# Substitutions in a minibinder against the FAD assembly factor SdhE

Target, SdhE from Reyranella sp.: MSADTDLETRRKRLLYRSTYRGNKENDILLGQFARAHLGEFGAAELDQYERLLAVGDNDIYDWVSGKVEVPADQDSPVVRKLLAFRVRF

Starting minibinder: MSEEEKFRRKRERIFAYLRLLIRFHVYDEAKEKGLKGKERREYIEKRFKELYKEALKEKGIDPGMKVKDLSDEEKEKIYKFDFDKFLEEQ

Computed backbone of the complex, before any changes:
Amino acid sequence: MSADTDLETRRKRLLYRSTYRGNKENDILLGQFARAHLGEFGAAELDQYERLLAVGDNDIYDWVSGKVEVPADQDSPVVRKLLAFRVRF
Amino acid sequence: MSEEEKFRRKRERIFAYLRLLIRFHVYDEAKEKGLKGKERREYIEKRFKELYKEALKEKGIDPGMKVKDLSDEEKEKIYKFDFDKFLEEQ
């Protein structure tokens, strides 16, 4: 009955986890990314995003800044979207 | 939360935006130059430091200055910083 409600609840939780990571740069980057994309993510994309949020902040920052390539076991369509995303002020 | 603390948090967020914008600009610049591996990393870190220092100096923004010591004009410079224009000038 409430599949849409379950997804919406999950999106709210993931938005919170995106915004309050404790690293100021990643709070901004992931917060903006989540606001821009979570609404269009279905269950598969939300699974990929949740796995991404389990990664440490330093690793995420190293990937988006070009310092370290994303390992093959972390690669996903959602990760590739993050790498292409640019914050706006 | 006090008004001073609200301003300090907003100021810190503005500086984080500045660092991210410069980081992405320098990464894209290094890719356009064909740099890879260690050479790319060294270019990015050197160039990031140069641009971040220049942005703070040129715009008169001192991240170490306490909020209580800022005039209304100095606060306004922080709020009105135009990151895109700054990057175009570099």
């Amino acid at each position: 009955m409430s599949a849409d409600t379950d997804l919406e609840t999950r999106r709210k939780r993931l938005l919170y986890r995106s915004t309050y990571r404790g690293n100021k740069e990643n709070d901004i980057l992931l917060g903006q990314f989540a606001r821009a994309h979570l609404g269009e993510f279905g269950a598969a994309e939300l699974d990929q995003y949740e796995r991404l949020l389990a990664v440490g902040d330093n690793d995420i920052y190293d990937w988006v800044s070009g310092k370290v390539e994303v390992p093959a076991d972390q690669d996903s369509p959602v990760v590739r979207k993050l790498l292409a995303f640019r914050v706006r002020f | 939360m006090s008004e001073e603390e609200k301003f300090r948090r907003k100021r810190e967020r503005i500086f984080a935006y500045l660092r991210l914008l410069i980081r992405f600009h320098v990464y894209d610049e290094a890719k356009e130059k064909g740099l890879k591996g260690k050479e790319r990393r060294e270019y990015i870190e050197k160039r990031f430091k140069e641009l971040y220092k220049e942005a703070l100096k040129e715009k008169g923004i001192d991240p170490g200055m306490k909020v209580k010591d800022l005039s209304d004009e100095e606060k306004e410079k922080i709020y009105k910083f135009d990151f895109d224009k700054f990057l175009e000038e570099q």

All structures and binding effects described here were computed, not measured.

## Round 1: Tyr27Trp

Binder Tyr27, in helix 1, lay against target Ser65 and Gly66. With tryptophan there, computed binding went up, and the variant became the parent, the design on which further substitutions were made. The larger ring touched the same residues, so the benefit may have been indirect: binder Arg40 gained a hydrogen bond to the target Gly66 backbone, although binder Phe24 left target Leu29.

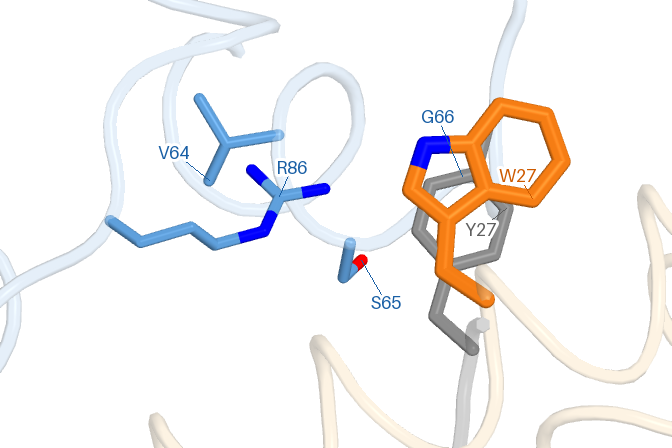
Tyr27Trp beside target Ser65 and Gly66, with the old side chain gray, the new one orange and target residues blue. Here and below, any dashes link polar atoms that lie close in one sampled model; the description keeps to bonds found in a majority of the models.

## Round 2: Glu12Arg/Ile44Val/Glu45Asp

Binder Glu12 in helix 1 touched target Lys24; in helix 2, Ile44 met target Gly66 and Glu45 paired with target Lys67. Predicted binding held steady, and the parent was kept. Arg12 and Val44 only grazed the target, while Asp45 preserved the salt bridge, suggesting that the reduced packing mattered little.

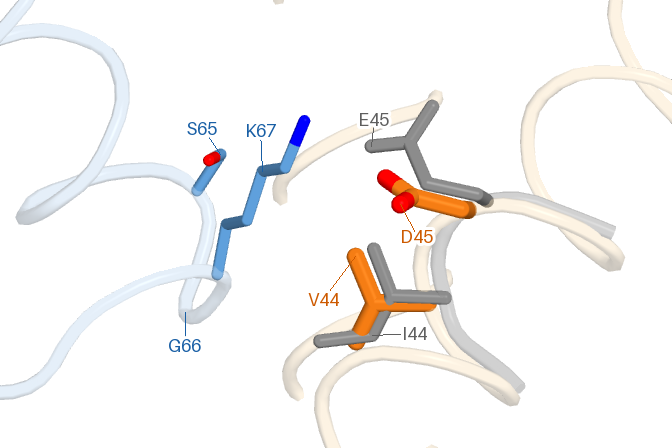
Ile44Val/Glu45Asp near target Ser65, Gly66 and Lys67.

## Round 3: Arg19Lys

Arg19, in binder helix 1, formed a salt bridge with target Glu25 and packed against it. The lysine variant ranked level with the parent and was not adopted. It kept only the salt bridge, so positive charge was probably the useful feature.

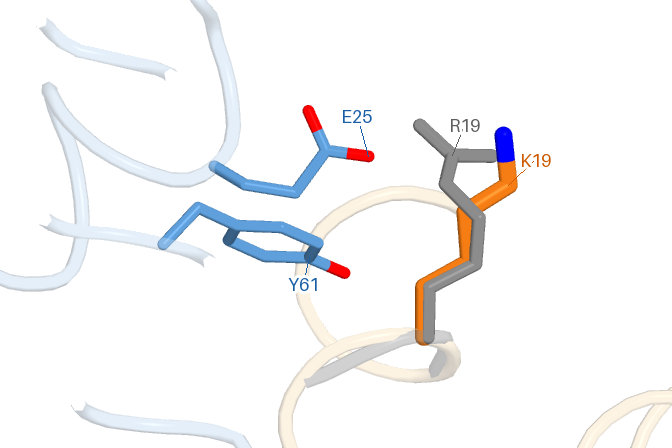
Arg19Lys with target Glu25 and Tyr61.

## Round 4: Leu20Met

Binder Leu20, in helix 1, sat among target Glu25, Ile28 and Val87. Methionine was expected to reduce affinity and was discarded. It kept these neighbors and also reached target Tyr61, so lost contacts were not the explanation; branched leucine may simply have fitted better than a longer, flexible chain.

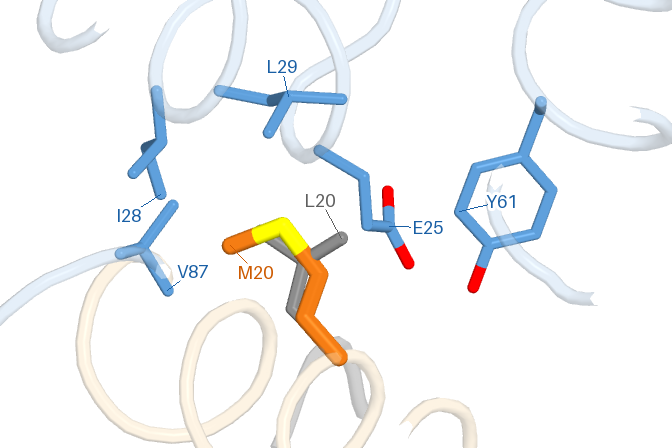
Leu20Met among target Glu25, Ile28, Tyr61 and Val87.

## Round 5: Arg13Phe/Tyr17Ile/Ile44Ser

In binder helix 1, Arg13 touched target Ile28, while Tyr17 contacted target Ile28, Val87 and Phe89 and hydrogen-bonded to target Gln32. Binder Ile44 met target Gly66. The combination ranked lower and was dropped. Phe13 still touched Ile28, but Ile17 lost Gln32 and Val87, Ser44 made no lasting contact, and binder Arg40 lost its hydrogen bond. Any of these losses could have contributed.

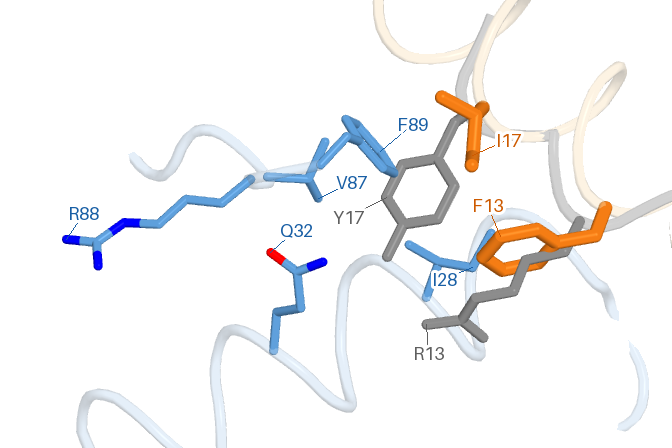
Arg13Phe/Tyr17Ile facing target Ile28, Gln32, Val87 and Phe89.

## Round 6: Tyr17His

Binder Tyr17, adjoining target Ile28, Gln32, Val87 and Phe89, was next replaced alone. Computed binding went down, so tyrosine stayed. His17 hydrogen-bonded to target Gln32 and the target Arg88 backbone but left Val87, and binder helix 2 lost polar links to target Gly66 and Lys67. Hydrogen bonding apparently could not make up for a smaller, more polar ring.

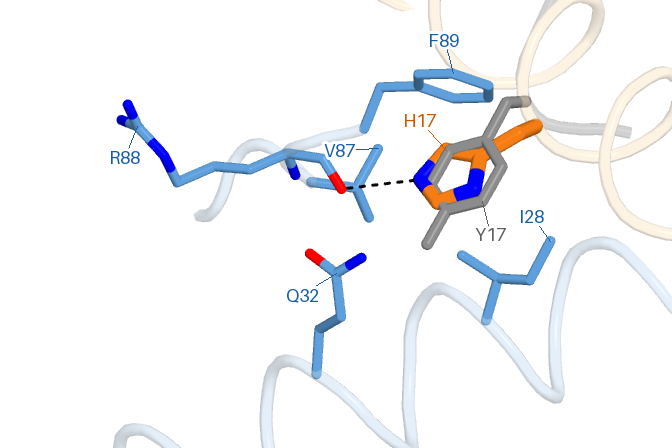
Tyr17His with target Gln32, Val87, Arg88 and Phe89.

## Round 7: Ala16Ser/Leu20Arg/Arg40Gln

Binder Ala16, in helix 1, rested on target Lys24 and Glu25, and binder Leu20 on target Glu25, Ile28 and Val87. Arg40, in binder helix 2, engaged the target's Gly66 backbone and Glu69 carboxylate. The variant ranked far lower and was rejected. It could not be placed reliably on the target. A charge in leucine's largely nonpolar site was a plausible cause, as was removal of the Arg40 salt bridge.

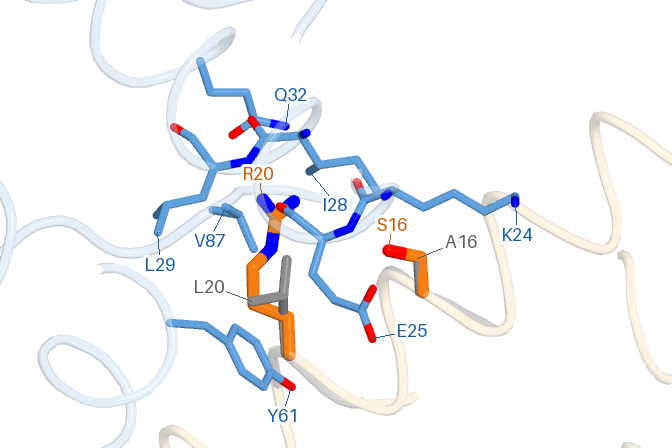
Ala16Ser/Leu20Arg overlaid on the parent's pose, near target Lys24, Glu25, Ile28 and Val87.

## Round 8: Arg13Trp/Leu20Trp/Arg41Val

Binder Arg13 and Leu20 shared target Ile28, while Arg41 in binder helix 2 brushed target Lys67. Replacing them was predicted to impair binding, and the parent stood. Trp13 touched Ile28 and Val41 met Lys67. Trp20 hydrogen-bonded to the target Glu25 backbone and reached target Leu29, Tyr61 and Val64, but left Ile28. Its bulk may have displaced helix 1, since binder Trp27 also lost target Ser65.

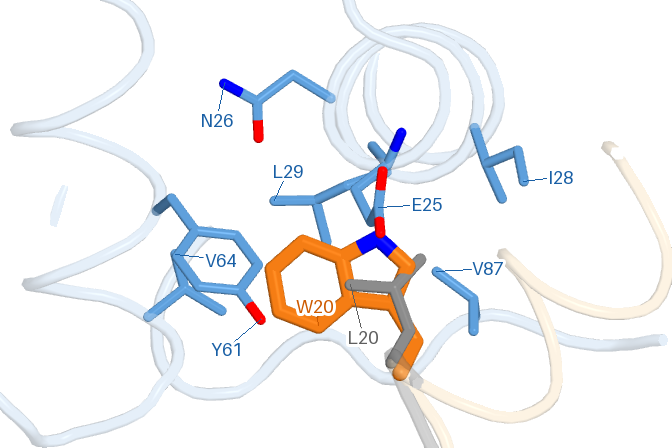
Leu20Trp among target Glu25, Ile28, Leu29, Tyr61 and Val64.

## Round 9: Arg23His/Trp27Phe

Along binder helix 1, Arg23 lay on target Tyr61 and Ser65, and Trp27 on target Ser65 and Gly66. The pair of substitutions was expected to enhance affinity, and both were carried forward. His23 added a hydrogen bond to Tyr61, and Phe27 additionally reached target Val64. Binder Tyr17 gained a hydrogen bond to the target Arg88 backbone, and binder Leu20 met Tyr61, although binder Glu45 lost its salt bridge. Together, the more compact side chains may have seated the helix better.

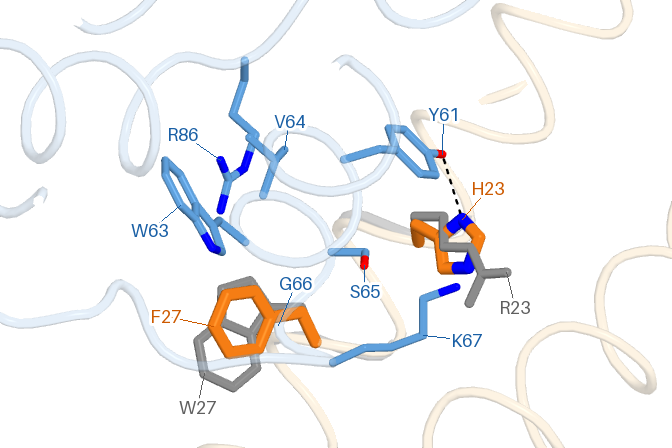
Arg23His/Trp27Phe against target Tyr61, Val64, Ser65 and Gly66.

## Round 10: Phe24Gln/Phe27Tyr

Binder Phe24, in helix 1, contacted target Val64 and Arg86, and binder Phe27 covered target Val64 through Gly66. Computed binding was essentially unchanged, and neither substitution was kept. Tyr27 covered the same stretch, while Gln24 exchanged Val64 packing for a hydrogen bond to the target Phe85 backbone, perhaps an even trade.

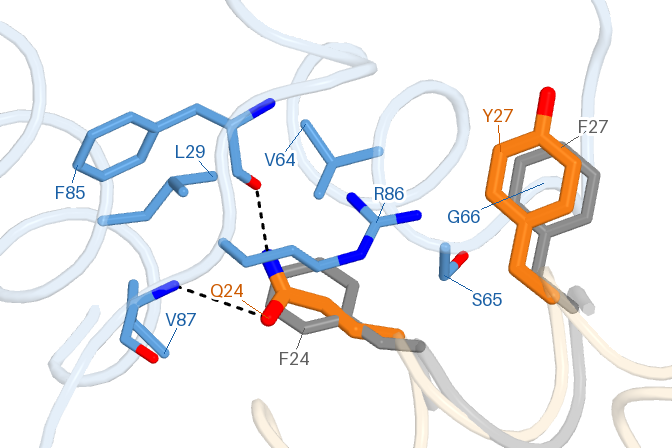
Phe24Gln/Phe27Tyr near target Val64, Gly66, Phe85 and Arg86.

## Round 11: Tyr17Leu/His23Tyr/Phe27Tyr

Binder Tyr17 hydrogen-bonded to target Gln32 and Arg88, and binder His23 to target Tyr61; binder Phe27 covered target Val64 through Gly66. This variant ranked lower and was set aside. Leu17 and Tyr23 still packed against the target but made none of those hydrogen bonds, and Tyr27 lost Val64. Because Tyr27 had been tolerated in round 10, the other substitutions seemed likelier causes.

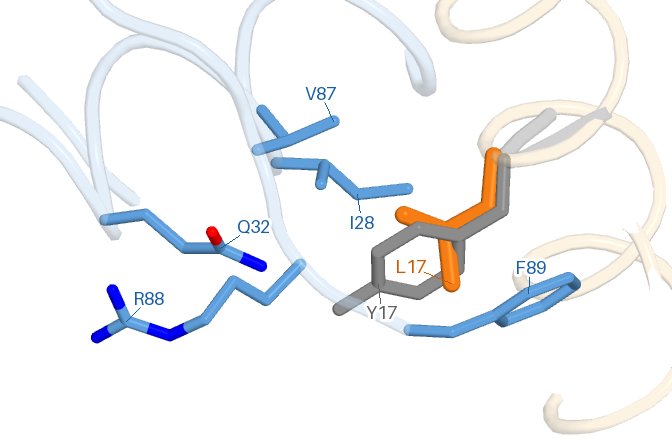
Tyr17Leu beside target Ile28, Gln32, Arg88 and Phe89.

## Round 12: Lys68Glu

Lys68, in a binder loop, had no persistent target contact. Reversing its charge left expected affinity about the same, and lysine was retained. Glu68 likewise stayed off the interface, which probably explained the result.

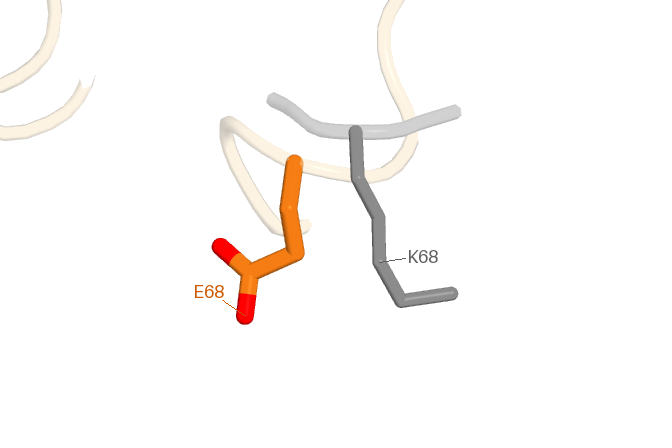
Lys68Glu, with no target residue close enough to draw.

## Round 13: Arg9Glu

Arg9, early in binder helix 1, had no stable partner on the target. The variant ranked alongside the parent and was not taken forward. Glu9 found no partner either, so charge here appeared unimportant.

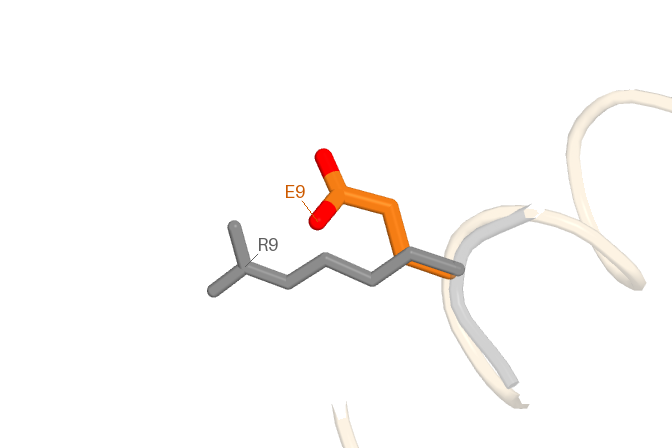
Arg9Glu, with no target residue in drawing range.

## Round 14: Arg19Ala/His23Phe

Binder Arg19 paired with target Glu25, while binder His23 hydrogen-bonded to target Tyr61 and touched target Ser65. Computed binding went down sharply, and the parent remained. No dependable binding geometry emerged. Neither new side chain could supply those polar interactions, a likely cause, though their separate effects were unresolved.

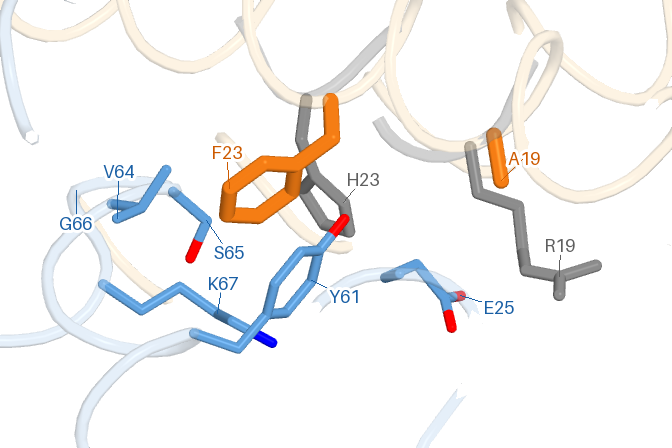
Arg19Ala/His23Phe overlaid on the parent's pose, near target Glu25, Tyr61 and Ser65.

## Round 15: Arg19Met/Arg41Gln/Ile44Asp

Binder Arg19 bridged to target Glu25; binder Arg41 and Ile44 lay against target Lys67, with Ile44 also on target Gly66. The set was predicted to impair binding severely and was discarded. The modelled complex was too uncertain to assign contacts. As in round 14, position 19 had lost its charge, a possible shared cause, although the helix 2 substitutions may also have mattered.

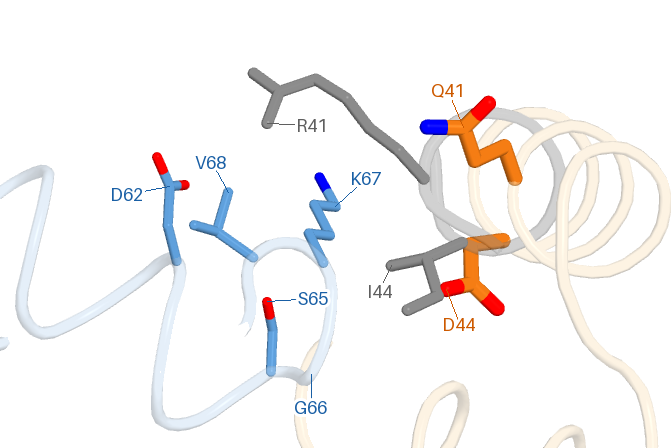
Arg41Gln/Ile44Asp near target Asp62, Gly66 and Lys67.

## Round 16: Arg9Glu/Lys59Met/Asp62Glu

Binder Arg9 (helix 1), Lys59 (helix 2) and Asp62 (a loop) all lacked sustained target contacts. The variant ranked higher and became the parent. The new residues also stayed off the interface. Elsewhere, binder Arg19 gained a backbone hydrogen bond to target Tyr61, and binder Phe24 left target Val64. These shifts did not clearly explain the gain, and Arg9Glu alone had been neutral.

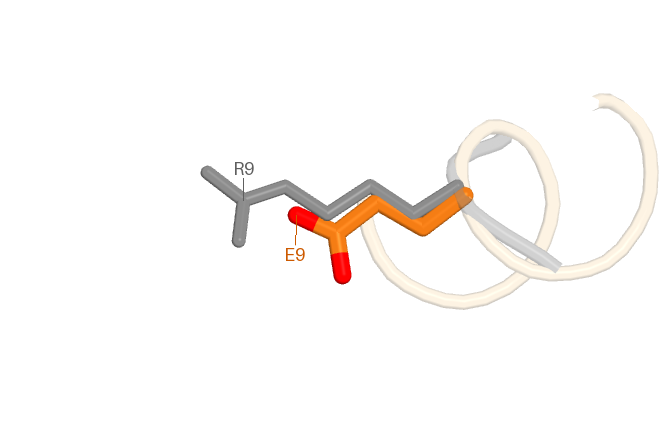
Arg9Glu, with no target residue near enough to show.

## Round 17: Phe27Tyr/Arg40Glu/Phe83Leu

Binder Phe27 covered target Val64 through Gly66, binder Arg40 engaged target Gly66 and Glu69, and Phe83 in binder helix 4 touched target Phe89. The substitutions were expected to reduce affinity greatly and were rejected. Tyr27 retained only Gly66, while Glu40 and Leu83 disengaged. Repulsion between Glu40 and target Glu69, compounded by lost aromatic packing, was a plausible explanation.

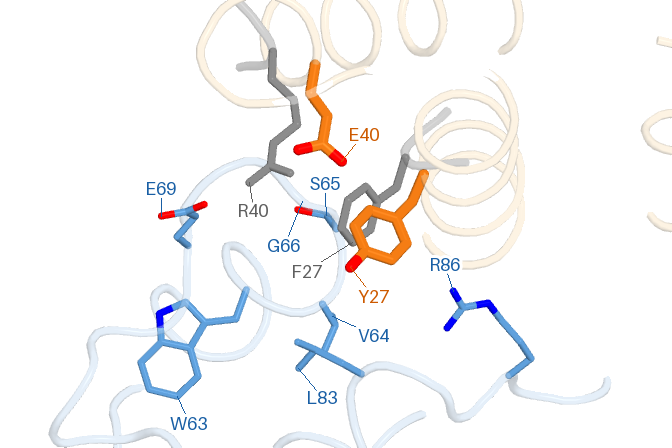
Phe27Tyr/Arg40Glu with target Val64, Ser65, Gly66 and Glu69.

## Round 18: Ala16His/Tyr17Asp/His23Trp

Binder Ala16 sat against target Lys24 and Glu25; binder Tyr17 hydrogen-bonded to target Gln32 and Arg88, and binder His23 to target Tyr61. The variant ranked far lower and was dropped. Its position on the target was unresolved. Crowding at positions 16 and 23, or a carboxylate facing tyrosine's nonpolar neighbors, could have been responsible.

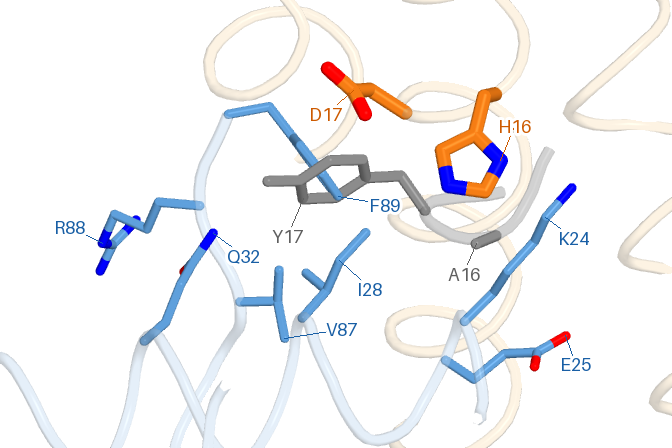
Ala16His/Tyr17Asp overlaid on the parent's pose, near target Lys24, Glu25, Ile28 and Gln32.

## Round 19: Arg13His

Binder Arg13 only skimmed target Ile28. Histidine made no appreciable difference to computed binding, and the parent was kept. His13 packed more fully against Ile28, but this contact seemed to contribute little.

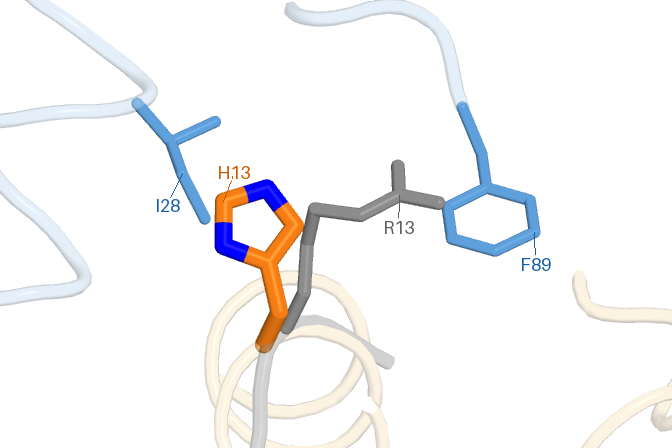
Arg13His beside target Ile28 and Phe89.

## The design carrying Arg9Glu/Arg23His/Tyr27Phe/Lys59Met/Asp62Glu

The round 16 variant was the best overall. It ranked far higher than the starting design, and its interface was predicted with confidence.

Final sequence: MSEEEKFREKRERIFAYLRLLIHFHVFDEAKEKGLKGKERREYIEKRFKELYKEALKEMGIEPGMKVKDLSDEEKEKIYKFDFDKFLEEQ

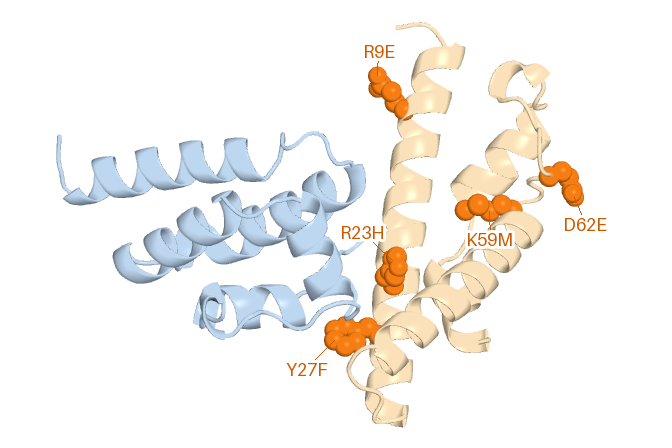
The final complex, with the target pale blue, the binder pale orange and side chains that differ from the start as orange spheres.

The predictions favored an interface carried by binder helix 1. Tyrosine at 17 combined packing on target Ile28, Val87 and Phe89 with hydrogen bonds to target Gln32 and Arg88, and leucine at 20 suited the adjacent, largely nonpolar site. Position 19 accepted arginine or lysine opposite target Glu25. Histidine at 23 and phenylalanine at 27 were favored as a pair against target Tyr61 and Val64 through Gly66. Binder Arg40 added support at target Gly66 and Glu69, as did binder Phe83 at target Phe89, while binder positions 12, 13 and 24 tolerated some change.

The predictions argued most directly against replacing binder Tyr17 or Leu20. On evidence from combined substitutions only, they also disfavored enlarging Ala16, placing larger aromatic rings at 23 and removing positive charge from 19 or 40. Additional contacts alone did not reliably raise computed binding.